# Designing a minibinder against a bacterial RimI-like enzyme

The target is a bacterial ribosomal protein S18 acetylase RimI-like enzyme.

Target sequence: MKIRKLKTEEAAPLELLVLADPSPRHITDYLQRGDCYVAEANEQIVGVYVLLPTRPYTVELVNVAVAEAHQGHGLGKQLVAHAVQTAKRLGFATIELGTGNSSIGQLALYQKCGFRITGVDRDYFVRHYAEPIYENGLRCRDMVRLSLDLTEPQMSAD

Starting binder sequence: NRLARRILYAIYQEFYGTKPEDLSKRELRNMIRLLEKYASQFTKGNRRIAEKIARDIRKELAQ

Structure prediction before any mutation:
């Protein structure tokens, strides 16, 4: 599997991006202002992530998705790890993200990648999305915010 | 399929990246015509996206 930046004239993998974000306006906005990276296997795009600078020295991981047929094989962790290293190479001091209170697997994944919970924006998905979102039998309501300091040494993995 | 994917992407970015008041009815109808022209060439996932865009465009035309 190879992870690369989306080429200038290349169409972003919309069918993957919508798996992680139900808002076409959000996707359109951060595709225009951010940097899109894709994972390829056998000449097919099987994964995507998007980085969006939000402040000096801070970048947000605004979308991470793996093609449904390729889920459950550790590709999501590989994408997040690659995004962390990319943010370091680009000179950011902090990488941050938000995920839903209902996104239990993603919360576990990000913490395994070294992210720490920094706060909760209550009712974020109620205020900013027109339709209710359900995941794992739970109403998605709150954005759990997480960040990783890119200037600190990494602890040993498991 | 490369051309169809690029056309869908361009329509997606144009429709969702432009304020509704800045899109003419002629532009909206042309978007639907192109989506219909290429409908058989979309992958399953992109066909679902094209159908959602078409519904959203038709709602805008009804305004």

Nothing here is measured in a lab: every structure and every outcome is a computed prediction.

## The patch around the target's Leu14

Design 1. Is I49V, in the binder's helix 3, favourable or unfavourable for binding?

Result: Favourable, by prediction. Valine keeps isoleucine's contacts with the target's Leu14, Glu15 and Val18, and binder Asn46 now rests against Glu15. Removing one carbon may let the helix settle more comfortably. This design becomes the parent, the best so far, on which the next swaps are made.

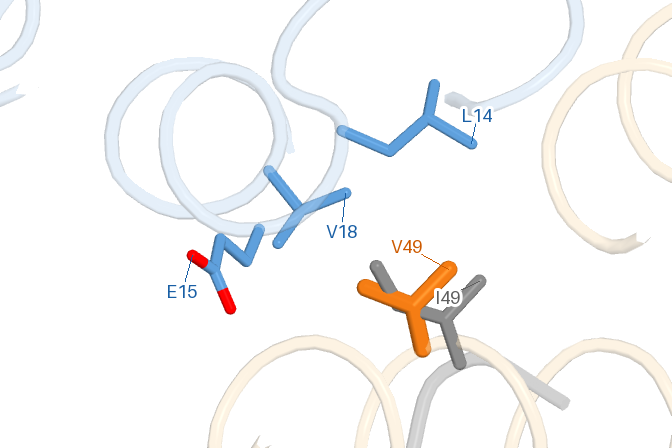
I49V beside the target's Leu14, Glu15 and Val18, with the old side chain gray, the new one orange and target residues blue. These views use one predicted model apiece and draw its polar contacts as dashes; a bond that most other predictions lack is treated as absent in the text.

Design 2. What is the binding consequence of Y12V, in the binder's helix 1?

Result: Greatly reduced predicted binding. Tyrosine spans the target's Leu14, Pro24 and Ile27, whereas valine reaches only Leu14. Binder Gln13 and Tyr16 also lose their hydrogen bonds to the target. New contacts from binder Lys52 to the target's Pro22 and Pro24 apparently cannot make up for the missing ring.

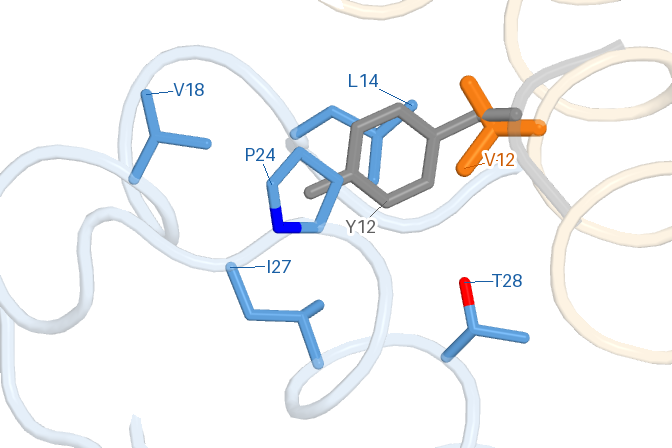
Y12V with the target's Leu14, Val18, Pro24, Ile27 and Thr28.

Design 3. Could you tell me whether Y9H, also in helix 1, improves affinity?

Result: No, predicted affinity is steady. Both rings lie against the target's loop residues Ala11 and Ala12. Histidine gives up contact with Leu14 but hydrogen-bonds to the Ala12 backbone, which looks like an even trade. The parent keeps tyrosine.

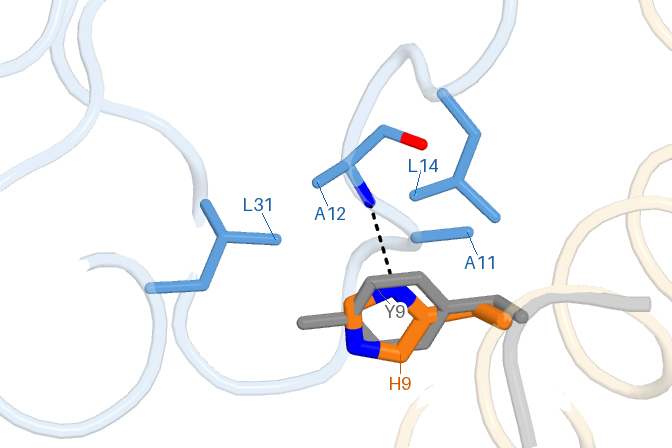
Y9H with the target's Ala11, Ala12, Leu14 and Leu31.

## The target's Glu15 and its neighbours

Design 4. Is G45K, in the binder's helix 3, favourable or unfavourable?

Result: Strongly unfavourable in the model. Glycine only grazes the target's Glu15. Lysine lies against it without forming a salt bridge, while binder Asn46 loses its packing against Glu15 and binder Val49 loses Val18. The added bulk probably disturbs the helix's fit.

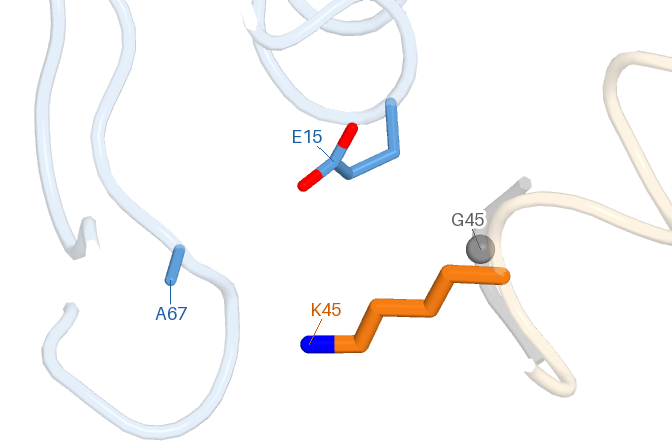
G45K with the target's Glu15 and Ala67.

Design 5. What does L8I, in helix 1, do to binding?

Result: Predicted binding is reduced. The binder's leucine sits against the target's Leu14, which isoleucine hardly reaches. The two side chains are the same size, but isoleucine branches nearer the backbone, so shape seems to matter here.

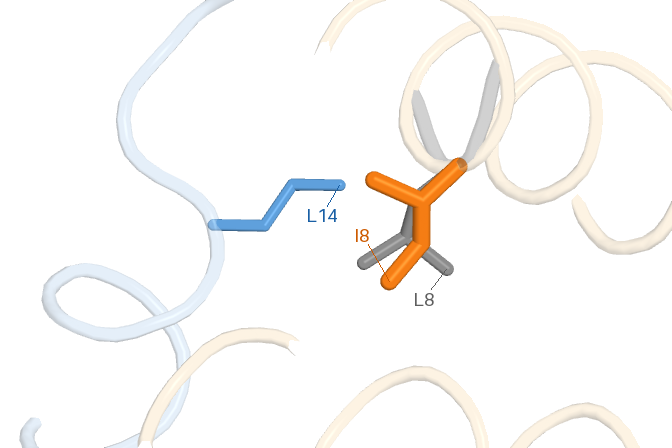
L8I beside the target's Leu14.

Design 6. Does N46Q, in helix 3, improve affinity?

Result: No, computed affinity holds about level. Asparagine makes two hydrogen bonds with the target's Glu15, one through each partner's backbone. The longer glutamine keeps only the packing, so those bonds appear dispensable. The parent retains asparagine.

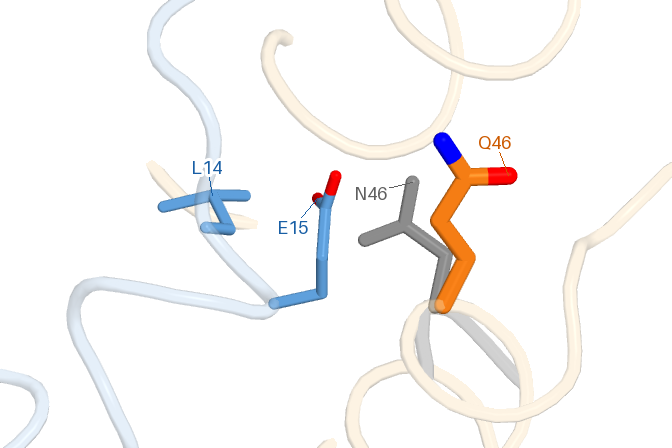
N46Q with the target's Leu14 and Glu15.

## The end of helix 1 and the target's Thr28

Design 7. Is Y16S favourable or unfavourable for binding?

Result: It is predicted to be unfavourable. The binder's tyrosine covers the target's Pro24, Arg25 and Thr28, and its backbone hydrogen-bonds to Arg25. Serine still touches Pro24 and Thr28 but loses both interactions with Arg25. A small polar side chain probably covers too little of this surface.

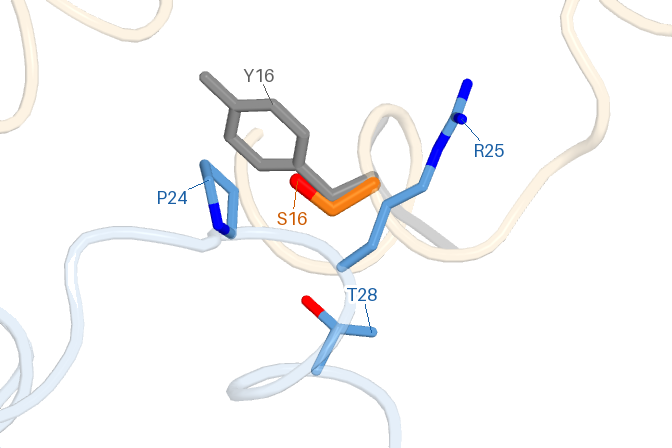
Y16S with the target's Pro24, Arg25 and Thr28.

Design 8. What is the binding consequence of G17Y, one position along?

Result: Reduced binding, by prediction. Glycine merely brushes the target's Thr28, while tyrosine lies against Thr28 and Gln32. Binder Tyr12 also gains contact with Thr28, but binder Gln13 loses its hydrogen bond there. That loss may contribute, as may giving up glycine's backbone freedom at the end of a helix.

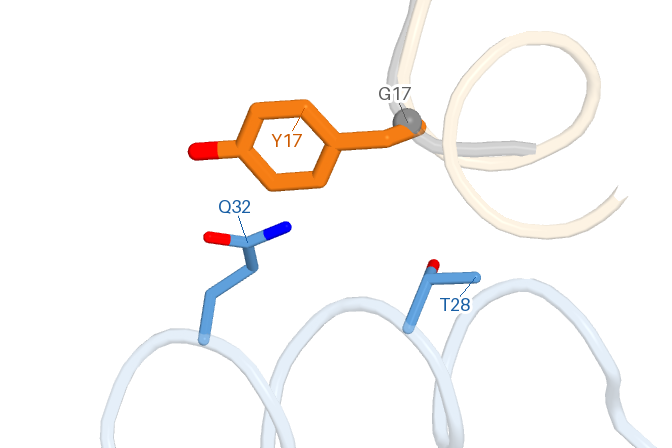
G17Y with the target's Thr28 and Gln32.

Design 9. Can you say whether Q13M, in helix 1, improves affinity?

Result: Yes, predicted affinity improves. Glutamine touches and hydrogen-bonds to the target's Thr28. Methionine forgoes that bond but contacts Thr28, Leu31 and Gln32, and binder Tyr12 gains Thr28 as well. This partly nonpolar surface may suit a less polar side chain than glutamine. The new parent carries I49V and Q13M.

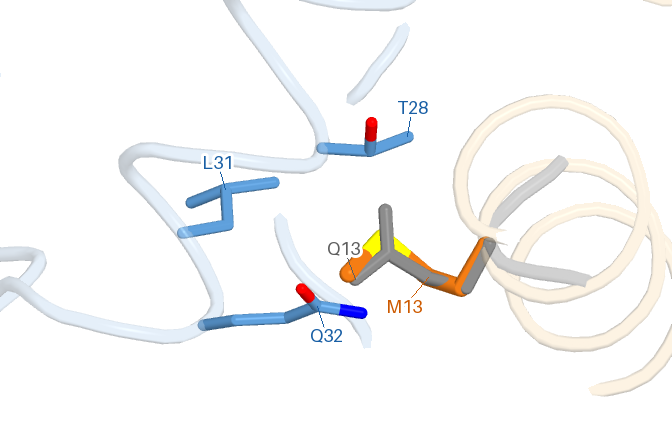
Q13M with the target's Thr28, Leu31 and Gln32.

## The binder's helices and connecting loop

Design 10. Are Y9H, L23I, E27K and M31N together favourable or unfavourable?

Result: Favourable, according to the model. Binder His9 again trades the target's Leu14 for a hydrogen bond to the Ala12 backbone. Binder position 23, in a loop, and positions 27 and 31, in helix 2, make no lasting target contact before or after. Y9H alone looked neutral on an earlier parent, so the contacts do not explain the gain and no single swap earns the credit. All four pass into the parent.

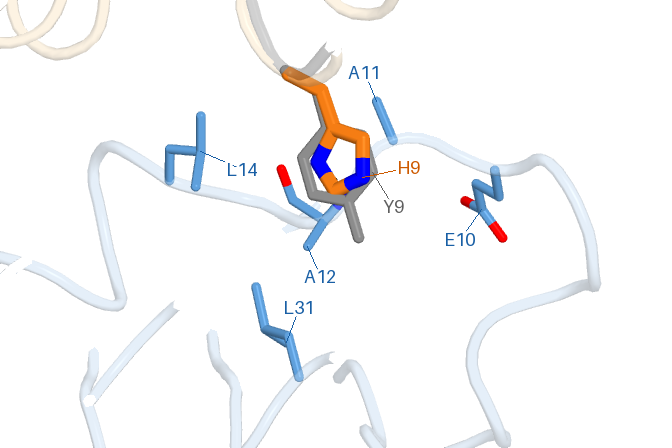
Y9H with the target's Glu10, Ala11, Ala12, Leu14 and Leu31.

Design 11. How do L8K, M13L, Y16L and V49L together affect binding?

Result: Predicted binding is greatly reduced. In the parent, binder Leu8 and Val49 meet the target's Leu14, Met13 lies along Thr28, Leu31 and Gln32, and Tyr16 covers Pro24. The variant cannot be placed reliably on the target, so its contacts are unknown. Putting a charge beside Leu14 while reshaping three other contact residues may be too much, but the blame cannot be divided.

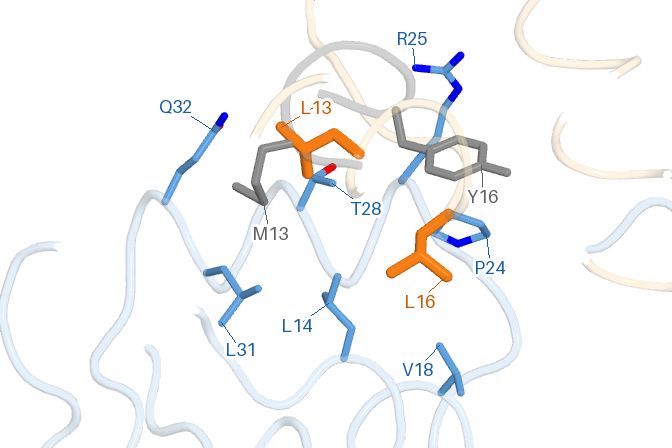
Y16L and M13L laid onto the parent's pose, with the target's Leu14, Val18, Pro24, Arg25, Thr28, Leu31 and Gln32.

Design 12. Does combining R5E, F15H, Y16F and R48Q improve affinity?

Result: No, modelled affinity drops. In helix 1, binder position 5 still only skims the target's Ala11, and His15 loses phenylalanine's faint contact with Arg25. Binder Phe16 keeps Pro24 and the backbone bond to Arg25, but not the one to Thr28. In helix 3, uncharged Gln48 loses arginine's salt bridge with the target's Glu68, and Val49 slips off Leu14. The lost bridge is a plausible cause, but it is not tested alone.

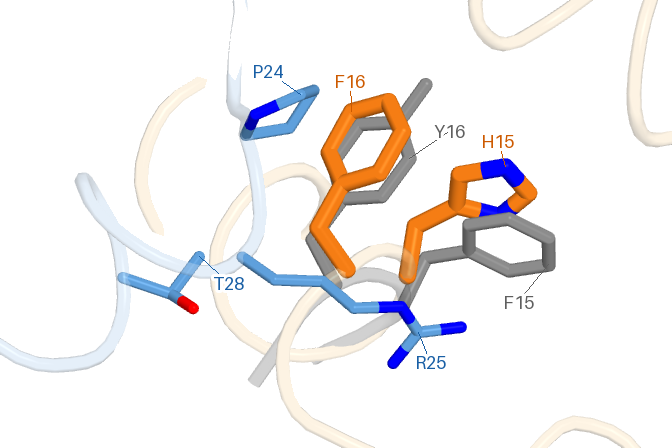
Y16F and F15H with the target's Pro24, Arg25 and Thr28.

## The rim and centre of the interface

Design 13. Is R6K, early in helix 1, favourable or unfavourable?

Result: Neither; it looks neutral in the prediction. Arginine and lysine both carry a positive charge, and both only graze the target's Glu9 and Ala11. Little changes at this rim, and the parent stands.

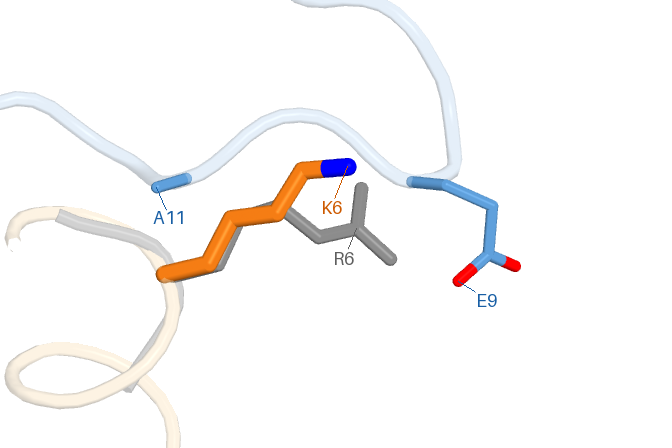
R6K with the target's Glu9 and Ala11.

Design 14. What is the binding consequence of G45K on the current parent?

Result: Sharply reduced predicted binding. Lysine again presses against the target's Glu15, which glycine scarcely touches. Binder Arg5 gains a hydrogen bond to the Ala11 backbone, but binder Thr43 loses its bond to Glu15, Leu8 loses Leu14 and Tyr12 loses Ile27. Two different parents now suggest that a long side chain here unsettles the wider interface.

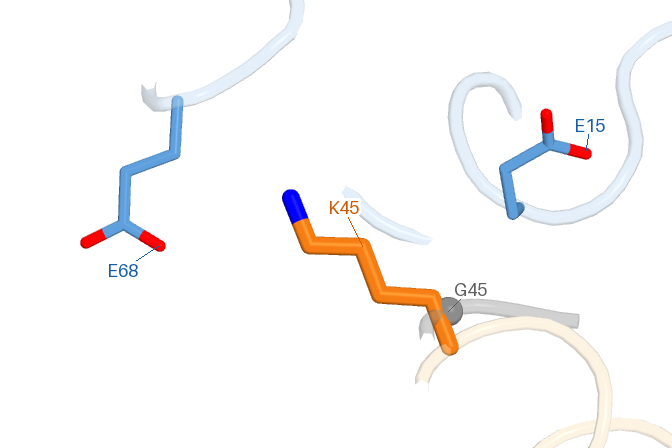
G45K with the target's Glu15 and Glu68.

Design 15. Could you tell me whether M13T improves affinity?

Result: No, expected affinity is about the same. Threonine keeps the target's Thr28 but falls short of Leu31 and Gln32. Binder Tyr12 loses Ile27 and Thr28, while binder Tyr16 gains Arg25. Methionine's longer reach therefore seems optional, and cannot by itself explain the earlier gain over glutamine. The parent keeps methionine.

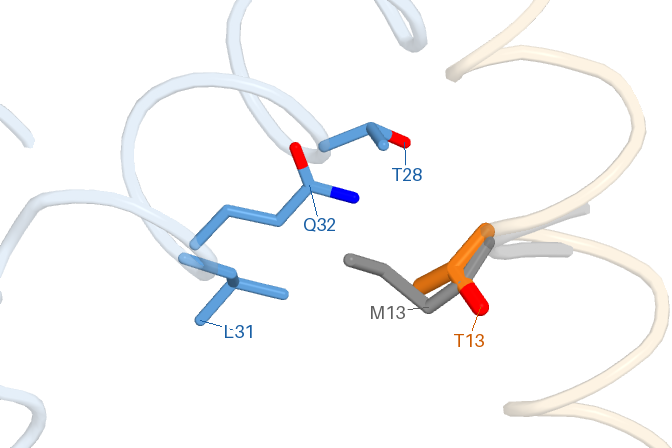
M13T with the target's Thr28, Leu31 and Gln32.

Design 16. Is Y12Q favourable or unfavourable for binding?

Result: Strongly unfavourable, by prediction. Tyrosine's packing against the target's Leu14, Pro24, Ile27 and Thr28 gives way to a hydrogen bond to the Ala12 backbone. The binder shifts, its Met13 leaves Leu31 and Gln32, and its Arg48 loses Glu68. As with valine, removing the broad ring seems to remove an anchor.

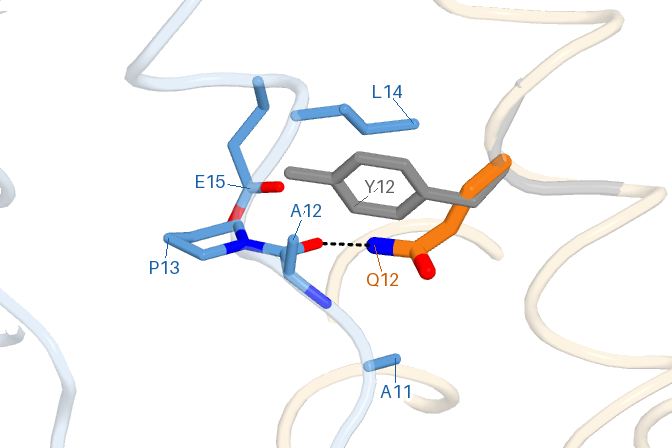
Y12Q with the parent laid onto the new pose, showing the target's Ala11, Ala12, Pro13, Leu14 and Glu15.

## What this target wants from a binder

The best overall is design 10, which carries Y9H, Q13M, L23I, E27K, M31N and I49V. Its interface is modelled with confidence, and it is predicted to bind far better than the starting binder.

Final binder sequence: NRLARRILHAIYMEFYGTKPEDISKRKLRNNIRLLEKYASQFTKGNRRVAEKIARDIRKELAQ

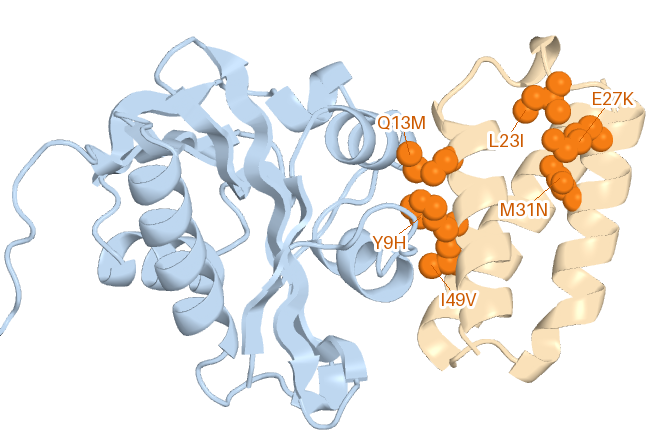
The final complex, with the target pale blue, the binder pale orange and side chains that differ from the start as orange spheres.

The predictions favour a nonpolar centre around the target's Leu14 and Pro24, covered by binder Tyr12, Leu8, Val49 and Tyr16. They prefer large rings at positions 12 and 16, leucine over isoleucine at 8, and valine over isoleucine at 49. Position 13, facing the target's Thr28, does best with methionine or threonine.

At the edges, binder Thr43 hydrogen-bonds to the target's Glu15 and binder Arg48 pairs with Glu68, though neither is tested alone. There is room for tyrosine or histidine at binder position 9, asparagine or glutamine at 46, and arginine or lysine at 6.

The predictions argue most strongly against replacing binder Tyr12 with a small or polar residue and against putting lysine in place of Gly45. They also disfavour a bulky ring in place of Gly17. At both glycines, the larger side chain adds contact with the target yet lowers predicted binding.